Design review: a minibinder for the Butyrivibrio ParE toxin

The target is the ParE toxin of the type II toxin-antitoxin system parDE from Butyrivibrio.

Target sequence: MNNYCIIVTPQAEEQIRDIAYYIAVDLQEPGAAEVFVDELQEAFQTISSNPERQFLVEDEPWHSEGIRKIKVRNYMVYFWIDIENASVKIIGVCYSKRDLKRFLKGLSLE

Starting binder sequence: DKRERAFRTFRRRLFRALRLAEKIAKKLKNSPDGPKLEELVDPPVDRAFDAVFRLLQTSGDDEELDRYIKELESAFEKAEELLAEILEEVERR

Computed backbone of the complex, before any changes:
């Protein structure tokens, strides 16, 4: 079974940190923040083993650029497959009910 | 496996660190010293998250992982001590 290495971009790390901190501290739901982190890890394992089975973002230019998504409860995880290096870059994580098109415009592969 | 067990351990410790940060934030909400003391919370919280992020990534071999876990344990211990000290200082005020 081919597993892709998961690489998390600095932007995505900041977004994950901000979400977990918001849930735990601002919403006073540290148990829910723990669940968020657990489910994110499970999603990364799914992406690592079968990244091409996840849907492409429908809107352009992200569809043509190969940006893929997976939904994790109330969150969207955006990633890009680096086939040459057998790795996946996790490039964005956000709350699924926000303006996703605006969020997508801010994504970076770096 | 070893990475999964380490992740569960550090996830639990991250959870405790975030509870300390939450208590500190509540006590600082209307304090005139709030912004200054809040700066002290950012480094230990960042260290705790860095530990978990490194375990969320799936690259690296088992020997690298052993060194990594030891580094993460040390960094987490320092972060927990610092947050506890900040909370004590905030509670004295």
């Amino acid at each position: 079974m081919n597993n892709y290495c998961i690489i998390v971009t600095p932007q995505a790390e900041e977004q994950i940190r901000d979400i977990a901190y918001y849930i735990a501290v601002d919403l006073q739901e540290p148990g829910a923040a723990e669940v968020f982190v657990d489910e994110l890890q499970e999603a990364f394992q799914t992406i690592s083993s079968n990244p091409e089975r996840q849907f492409l973002v429908e809107d352009e230019p992200w569809h043509s650029e190969g940006i893929r998504k997976i939904k994790v409860r109330n969150y969207m995880v955006y990633f890009w497959i680096d086939i040459e290096n057998a790795s996946v870059k996790i490039i964005g994580v956000c709350y699924s009910k926000r303006d996703l098109k605006r969020f997508l415009k801010g994504l970076s592969l770096e | 496996d070893k990475r999964e067990r380490a992740f569960r351990t550090f996830r639990r410790r991250l959870f405790r660190a975030l509870r300390l940060a939450e208590k500190i934030a509540k006590k600082l909400k209307n304090s005139p010293d709030g912004p200054k003391l809040e700066e002290l919370v950012d480094p230990p919280v960042d260290r705790a998250f860095d530990a978990v992020f490194r375990l969320l990534q799936t690259s690296g071999d088992d020997e690298e992982l052993d060194r990594y876990i030891k580094e993460l344990e040390s960094a987490f211990e320092k972060a927990e001590e610092l947050l506890a000290e900040i909370l004590e200082e905030v509670e004295r005020r």

All structures and binding outcomes described here are computed predictions, not measured results.

1. The binder mutations F7L/Q57A are disfavored by the calculation relative to the starting design, which remains the current lead. Binder Phe7, in helix 1, rests against target Gln41, which leucine only grazes. Binder Gln57, in helix 2, packs against target Val8 and hydrogen-bonds to its backbone, whereas alanine just brushes target Cys5 and Ile6. Both positions lose contact, so neither can be singled out.

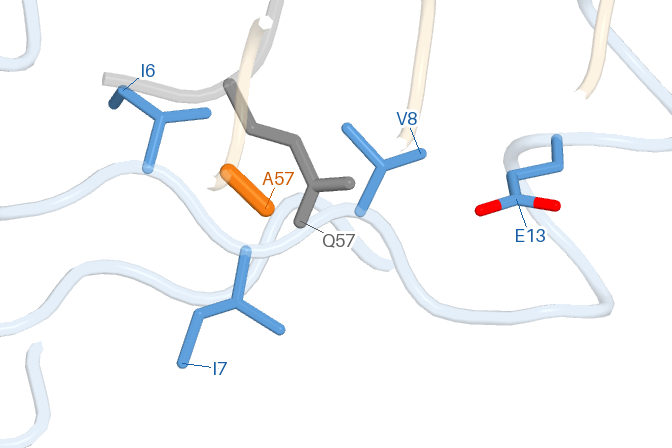
Q57A beside target Ile6, Ile7, Val8 and Glu13, with the old side chain gray, the new one orange and target residues blue. Dashes in these pictures mark polar contacts in a single prediction; the text goes by what most predictions agree on, which may be fewer bonds.

2. F15K/L56Q is strongly disfavored. In the current lead, binder Phe15 in helix 1 lies against target Glu34, and binder Leu56 in helix 2 meets target Phe44. The candidate has no reliable modelled placement. Putting a polar amide at a hydrophobic contact may be costly, but this pair does not separate the two effects.

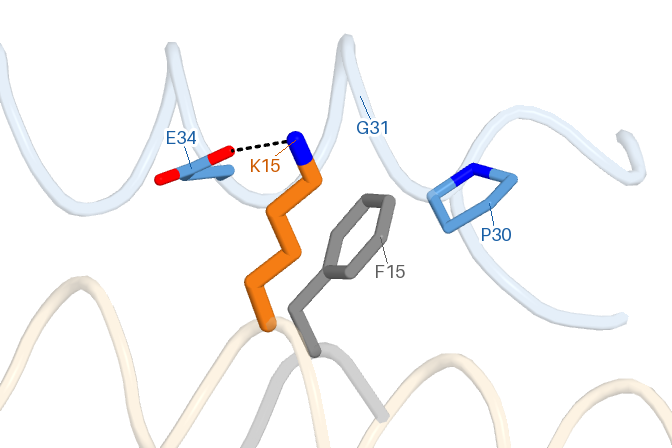
F15K with target Pro30, Gly31 and Glu34.

3. The calculation disfavors F53P/L56F/T58K. Binder Phe53 covers target Glu13 and Ile16, a turn away from binder Leu56, while the binder's loop residue Thr58 skims target Tyr4, Cys5 and Ile6. The new contacts are too uncertain to read. Proline removes an aromatic surface and could distort helix 2, although the other mutations may contribute.

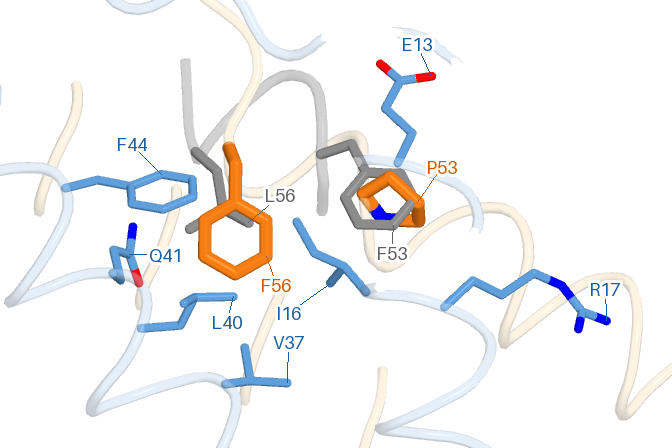
L56F and F53P among target Glu13, Ile16, Arg17, Gln41 and Phe44.

4. F7N/E38W/F49K comes out heavily disfavored. It removes two binder rings, Phe7 against target Gln41 and Phe49 of helix 2 against target Arg17 and Ala20, and adds bulk near target Tyr21. No dependable arrangement emerges. Lysine beside the positive target Arg17 is a plausible liability, though it is not tested alone.

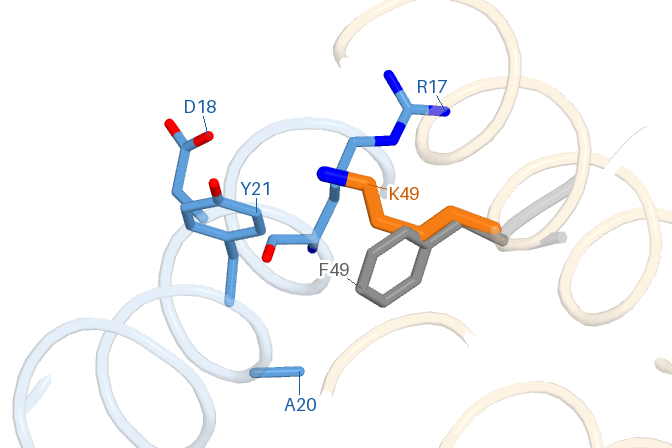
F49K laid onto the earlier design's pose, with target Arg17, Asp18, Ala20 and Tyr21.

5. E4H/F7G/Q57V is disfavored by a wide margin. Binder Glu4 in helix 1 makes only glancing contact with target Gln41 and Gln45, while binder Phe7 and Gln57 are more engaged. The model cannot settle where this candidate sits. Glycine and valine are both relatively poor helix formers, so the cost may involve the fold as well as the interface.

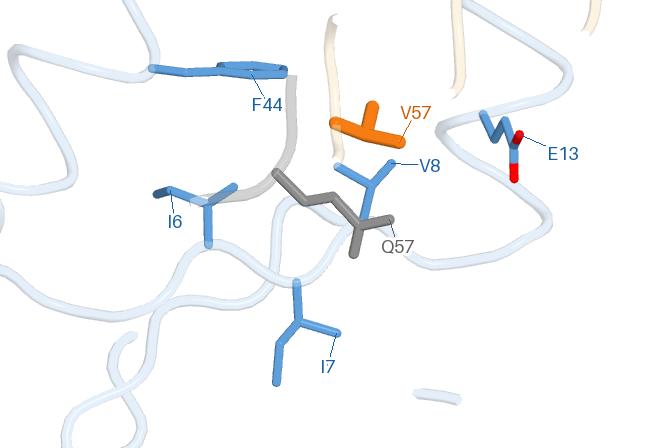
Q57V near target Ile6, Ile7, Val8, Glu13 and Phe44.

6. The calculation is essentially indifferent to E38L, and the current lead stays. Glutamate and leucine at this helix 2 position both just reach target Tyr21, which probably leaves little for a hydrophobic side chain to bury.

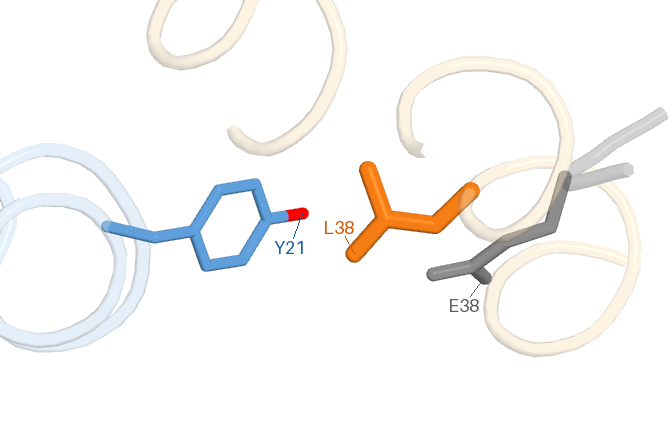
E38L next to target Tyr21.

7. F49V/S59D is strongly disfavored. Valine is much smaller than the binder ring that spans target Arg17 and Ala20, and aspartate adds charge to a loop position that grazes target Cys5. The complex is not confidently predicted. Both candidates that replace binder Phe49 fare badly, suggesting that the ring matters, though neither isolates it.

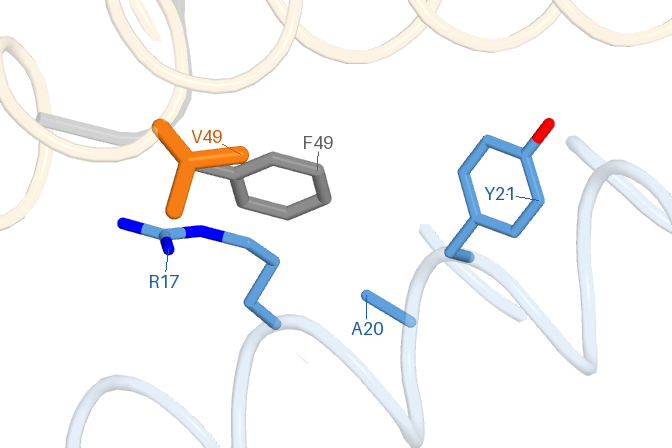
F49V laid onto the earlier design's pose, with target Arg17, Ala20 and Tyr21.

8. The single mutation L18Q is sharply disfavored. Binder Leu18 in helix 1 sits against target Ala24, and with glutamine no convincing complex is found. The likely reason is that alanine's methyl group suits a nonpolar partner and offers an amide no hydrogen bond to repay its loss of water.

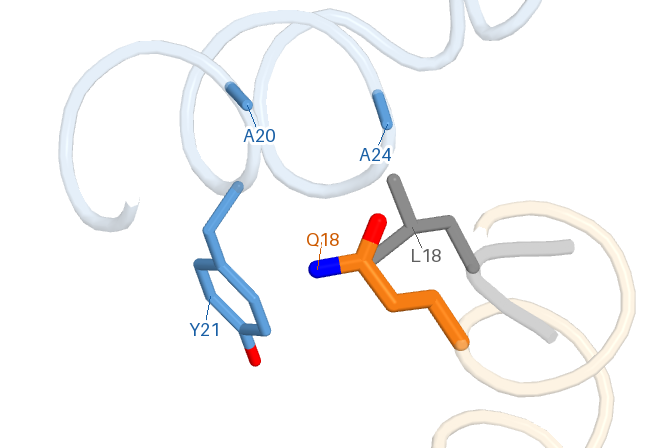
L18Q facing target Ala20, Tyr21 and Ala24.

9. The calculation strongly disfavors F15R/A21G. Binder Phe15 contacts target Glu34, while binder Ala21 lightly touches target Tyr21 and Val25. Arginine might be expected to suit an acidic neighbor, and glycine may loosen helix 1, but without a trustworthy placement the cause stays open.

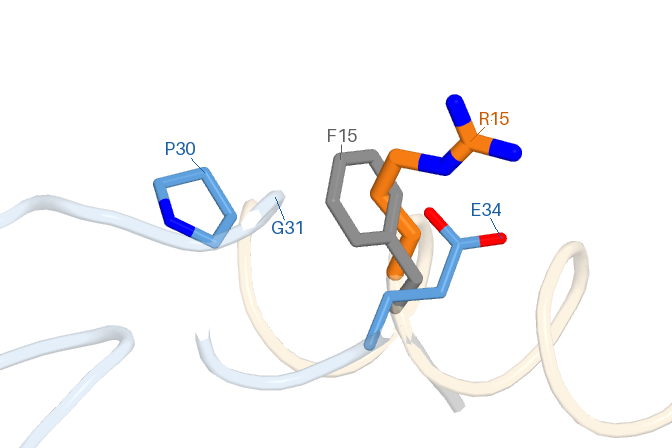
F15R with target Pro30, Gly31 and Glu34.

10. F53E is heavily disfavored. The binder loses the ring lying over target Glu13 and Ile16, and its position becomes uncertain. Glutamate probably both gives up hydrophobic packing and repels target Glu13. A need for that packing would also fit the proline in candidate 3.

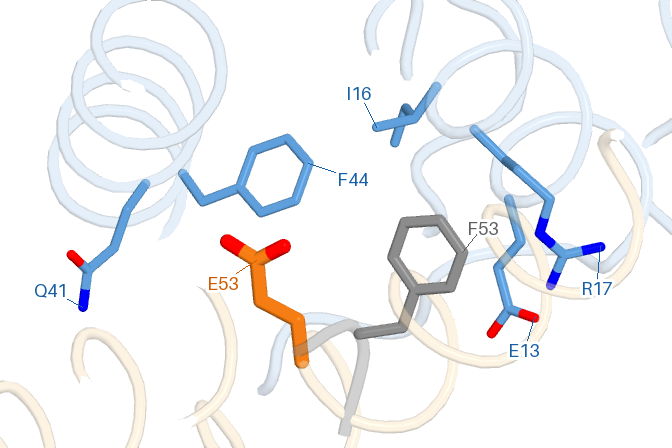
F53E laid onto the earlier design's pose, with target Glu13, Ile16, Arg17, Gln41 and Phe44.

11. E22Y/D42E/E80D is favored by the calculation and becomes the current lead. Binder Glu22 in helix 1 contacts target Val25 and Gln28, whereas tyrosine lies against target Gln28 and Pro30. Aromatic rings often pack well against proline, which could explain the gain. Binder positions 42 in helix 2 and 80 in helix 3 have no persistent target contact before or after, but their contribution cannot be excluded. All three mutations carry forward.

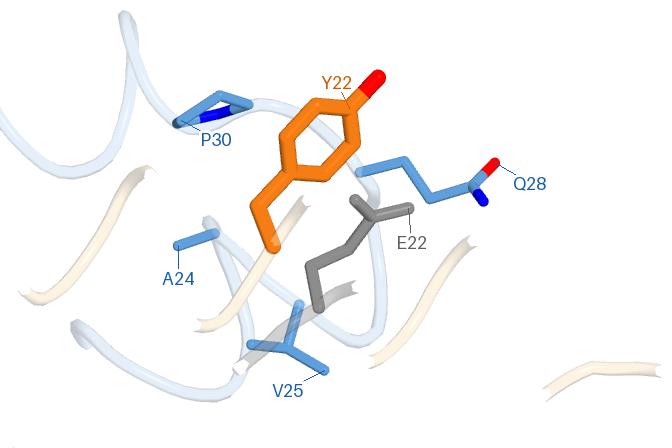
E22Y beside target Ala24, Val25, Gln28 and Pro30.

12. Against the current lead, L18Y/D46W is disfavored. Binder position 18 trades target Ala24 for Tyr21 and Val25. Binder Asp46 in helix 2 gives up its packing and salt bridge with target Arg17, and tryptophan finds no lasting partner. Elsewhere, binder Arg19 loses a salt bridge to target Glu34, and binder Phe49 leaves target Ala20. In exchange, binder Phe7 reaches target Val37, binder Asp50 and Phe53 meet target Arg17, and that aspartate escapes the like charge of target Glu13. The interface appears to shift, and either mutation could be responsible.

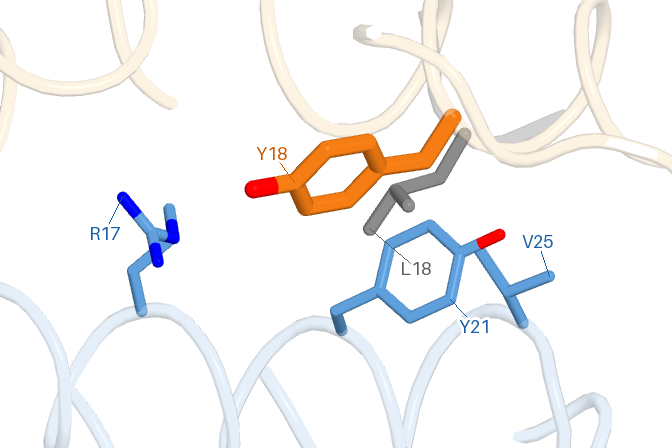
L18Y with target Arg17, Tyr21 and Val25, the old binder laid onto the new pose.

13. On its own, F15K is favored and joins the current lead. Binder Phe15 at this stage lies across target Glu34, Val37 and Asp38. Lysine keeps contact with both acids and forms a salt bridge to target Asp38, apparently a better match for this negative patch. Binder Arg11 and Leu14 also gain packing against target Val37, as does binder Leu18 against target Ala20. This casts suspicion on L56Q in candidate 2, although the background differs.

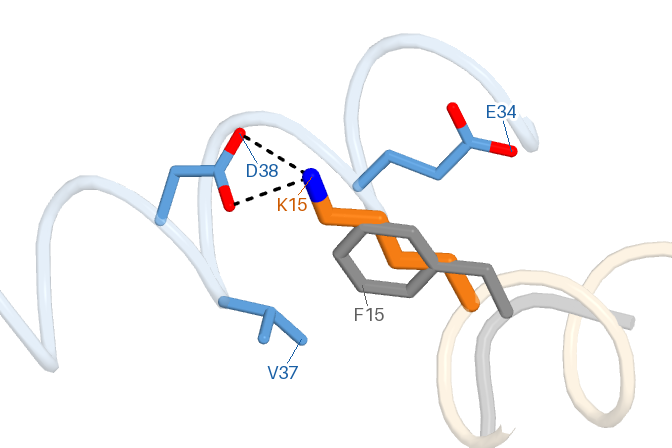
F15K facing target Glu34, Val37 and Asp38.

14. The calculation disfavors K15Y, so lysine stays. Tyrosine contacts target Glu34, Val37 and Asp38, hydrogen-bonding to the Glu34 backbone and to Asp38. However, the salt bridge disappears, binder Leu18 loses target Ala20, and binder Phe49 loses target Ile16. The new hydrogen bonds seem not to repay those losses.

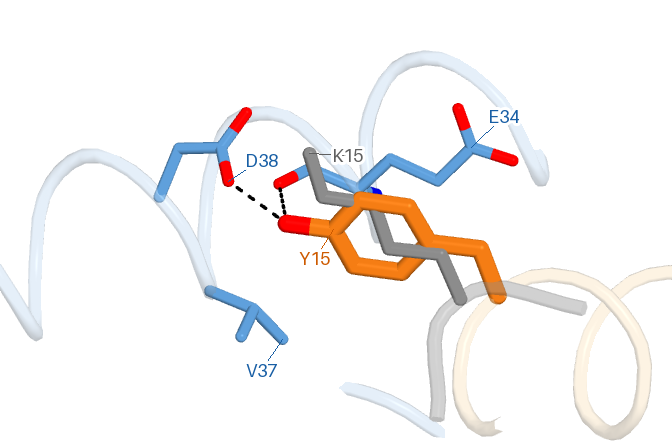
K15Y facing target Glu34, Val37 and Asp38.

15. E38L/Q57S is favored, and both mutations enter the current lead. Binder position 38 only skims target Tyr21 and Val25 with either side chain. Binder Gln57 gives up packing against target Ile7 and its hydrogen bond to the target Val8 backbone, leaving serine in faint contact with target Cys5, Ile6 and Ile7. These contacts do not explain the gain. The neutral result for E38L in candidate 6 hints that serine is responsible, but comes from an earlier background.

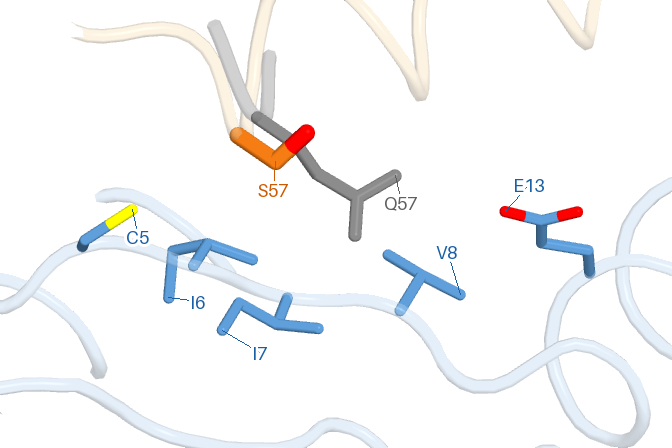
Q57S beside target Cys5, Ile6, Ile7, Val8 and Glu13.

16. The calculation favors G60P, which is kept. Neither glycine nor proline in this binder loop holds a contact with the target. Elsewhere, binder Lys15 picks up packing against target Val37 and Asp38, the latter also seen in candidate 13. Proline may act indirectly by stiffening the loop after helix 2.

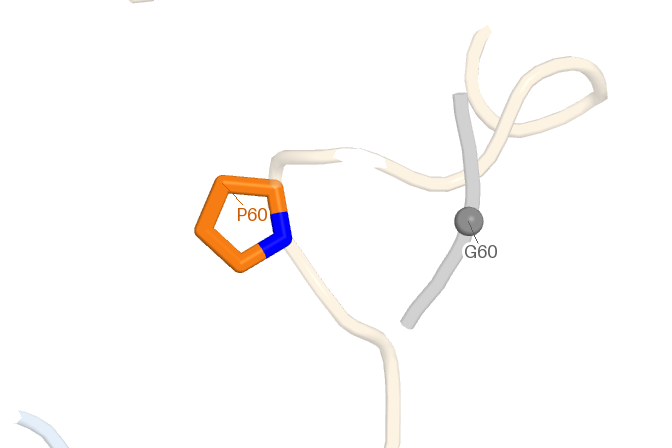
G60P with the old binder laid onto the new pose and no target residue near enough to draw.

Candidate 16 is the best design overall. It carries F15K/E22Y/E38L/D42E/Q57S/G60P/E80D, is strongly favored over the starting design, and has a confidently predicted interface.

Final binder sequence: DKRERAFRTFRRRLKRALRLAYKIAKKLKNSPDGPKLLELVEPPVDRAFDAVFRLLSTSPDDEELDRYIKELESAFEKADELLAEILEEVERR

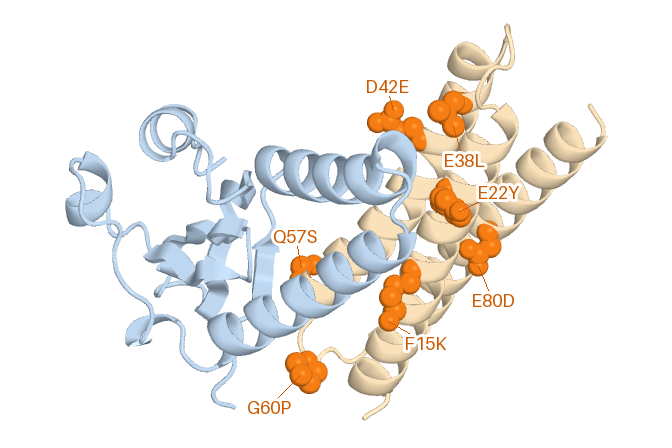
The final complex, with the target pale blue, the binder pale orange and side chains that differ from the start as orange spheres.

Against this target, the predictions favor a hydrophobic center spread over two binder helices. Binder Leu18 meets target Ala20 and Ala24, binder Phe49 covers target Ile16, Arg17 and Ala20, binder Phe53 covers target Val8, Glu13 and Ile16, and binder Leu56 meets target Ile6 and Phe44. Single mutations support the nonpolar side chains at 18 and 53, while the case for 49 and 56 rests on combinations.

Around that center, the favored design pairs opposite charges. Binder Arg11 and Lys15 form salt bridges with target Asp38, binder Arg19 with target Glu34, binder Arg54 with target Glu13, and binder Asp46 with target Arg17. At binder position 15, lysine is preferred to phenylalanine or tyrosine. At the edges, the predictions favor binder Pro60 in the loop and, as parts of combinations, binder Tyr22 against target Pro30 and binder Ser57, whose backbone hydrogen-bonds to that of target Ile6 in the final model.

The predictions argue against polar or charged replacements in the hydrophobic center and, less directly, against glycine or proline substitutions in the contacting helices and bulky aromatics at binder positions 18 and 46 together.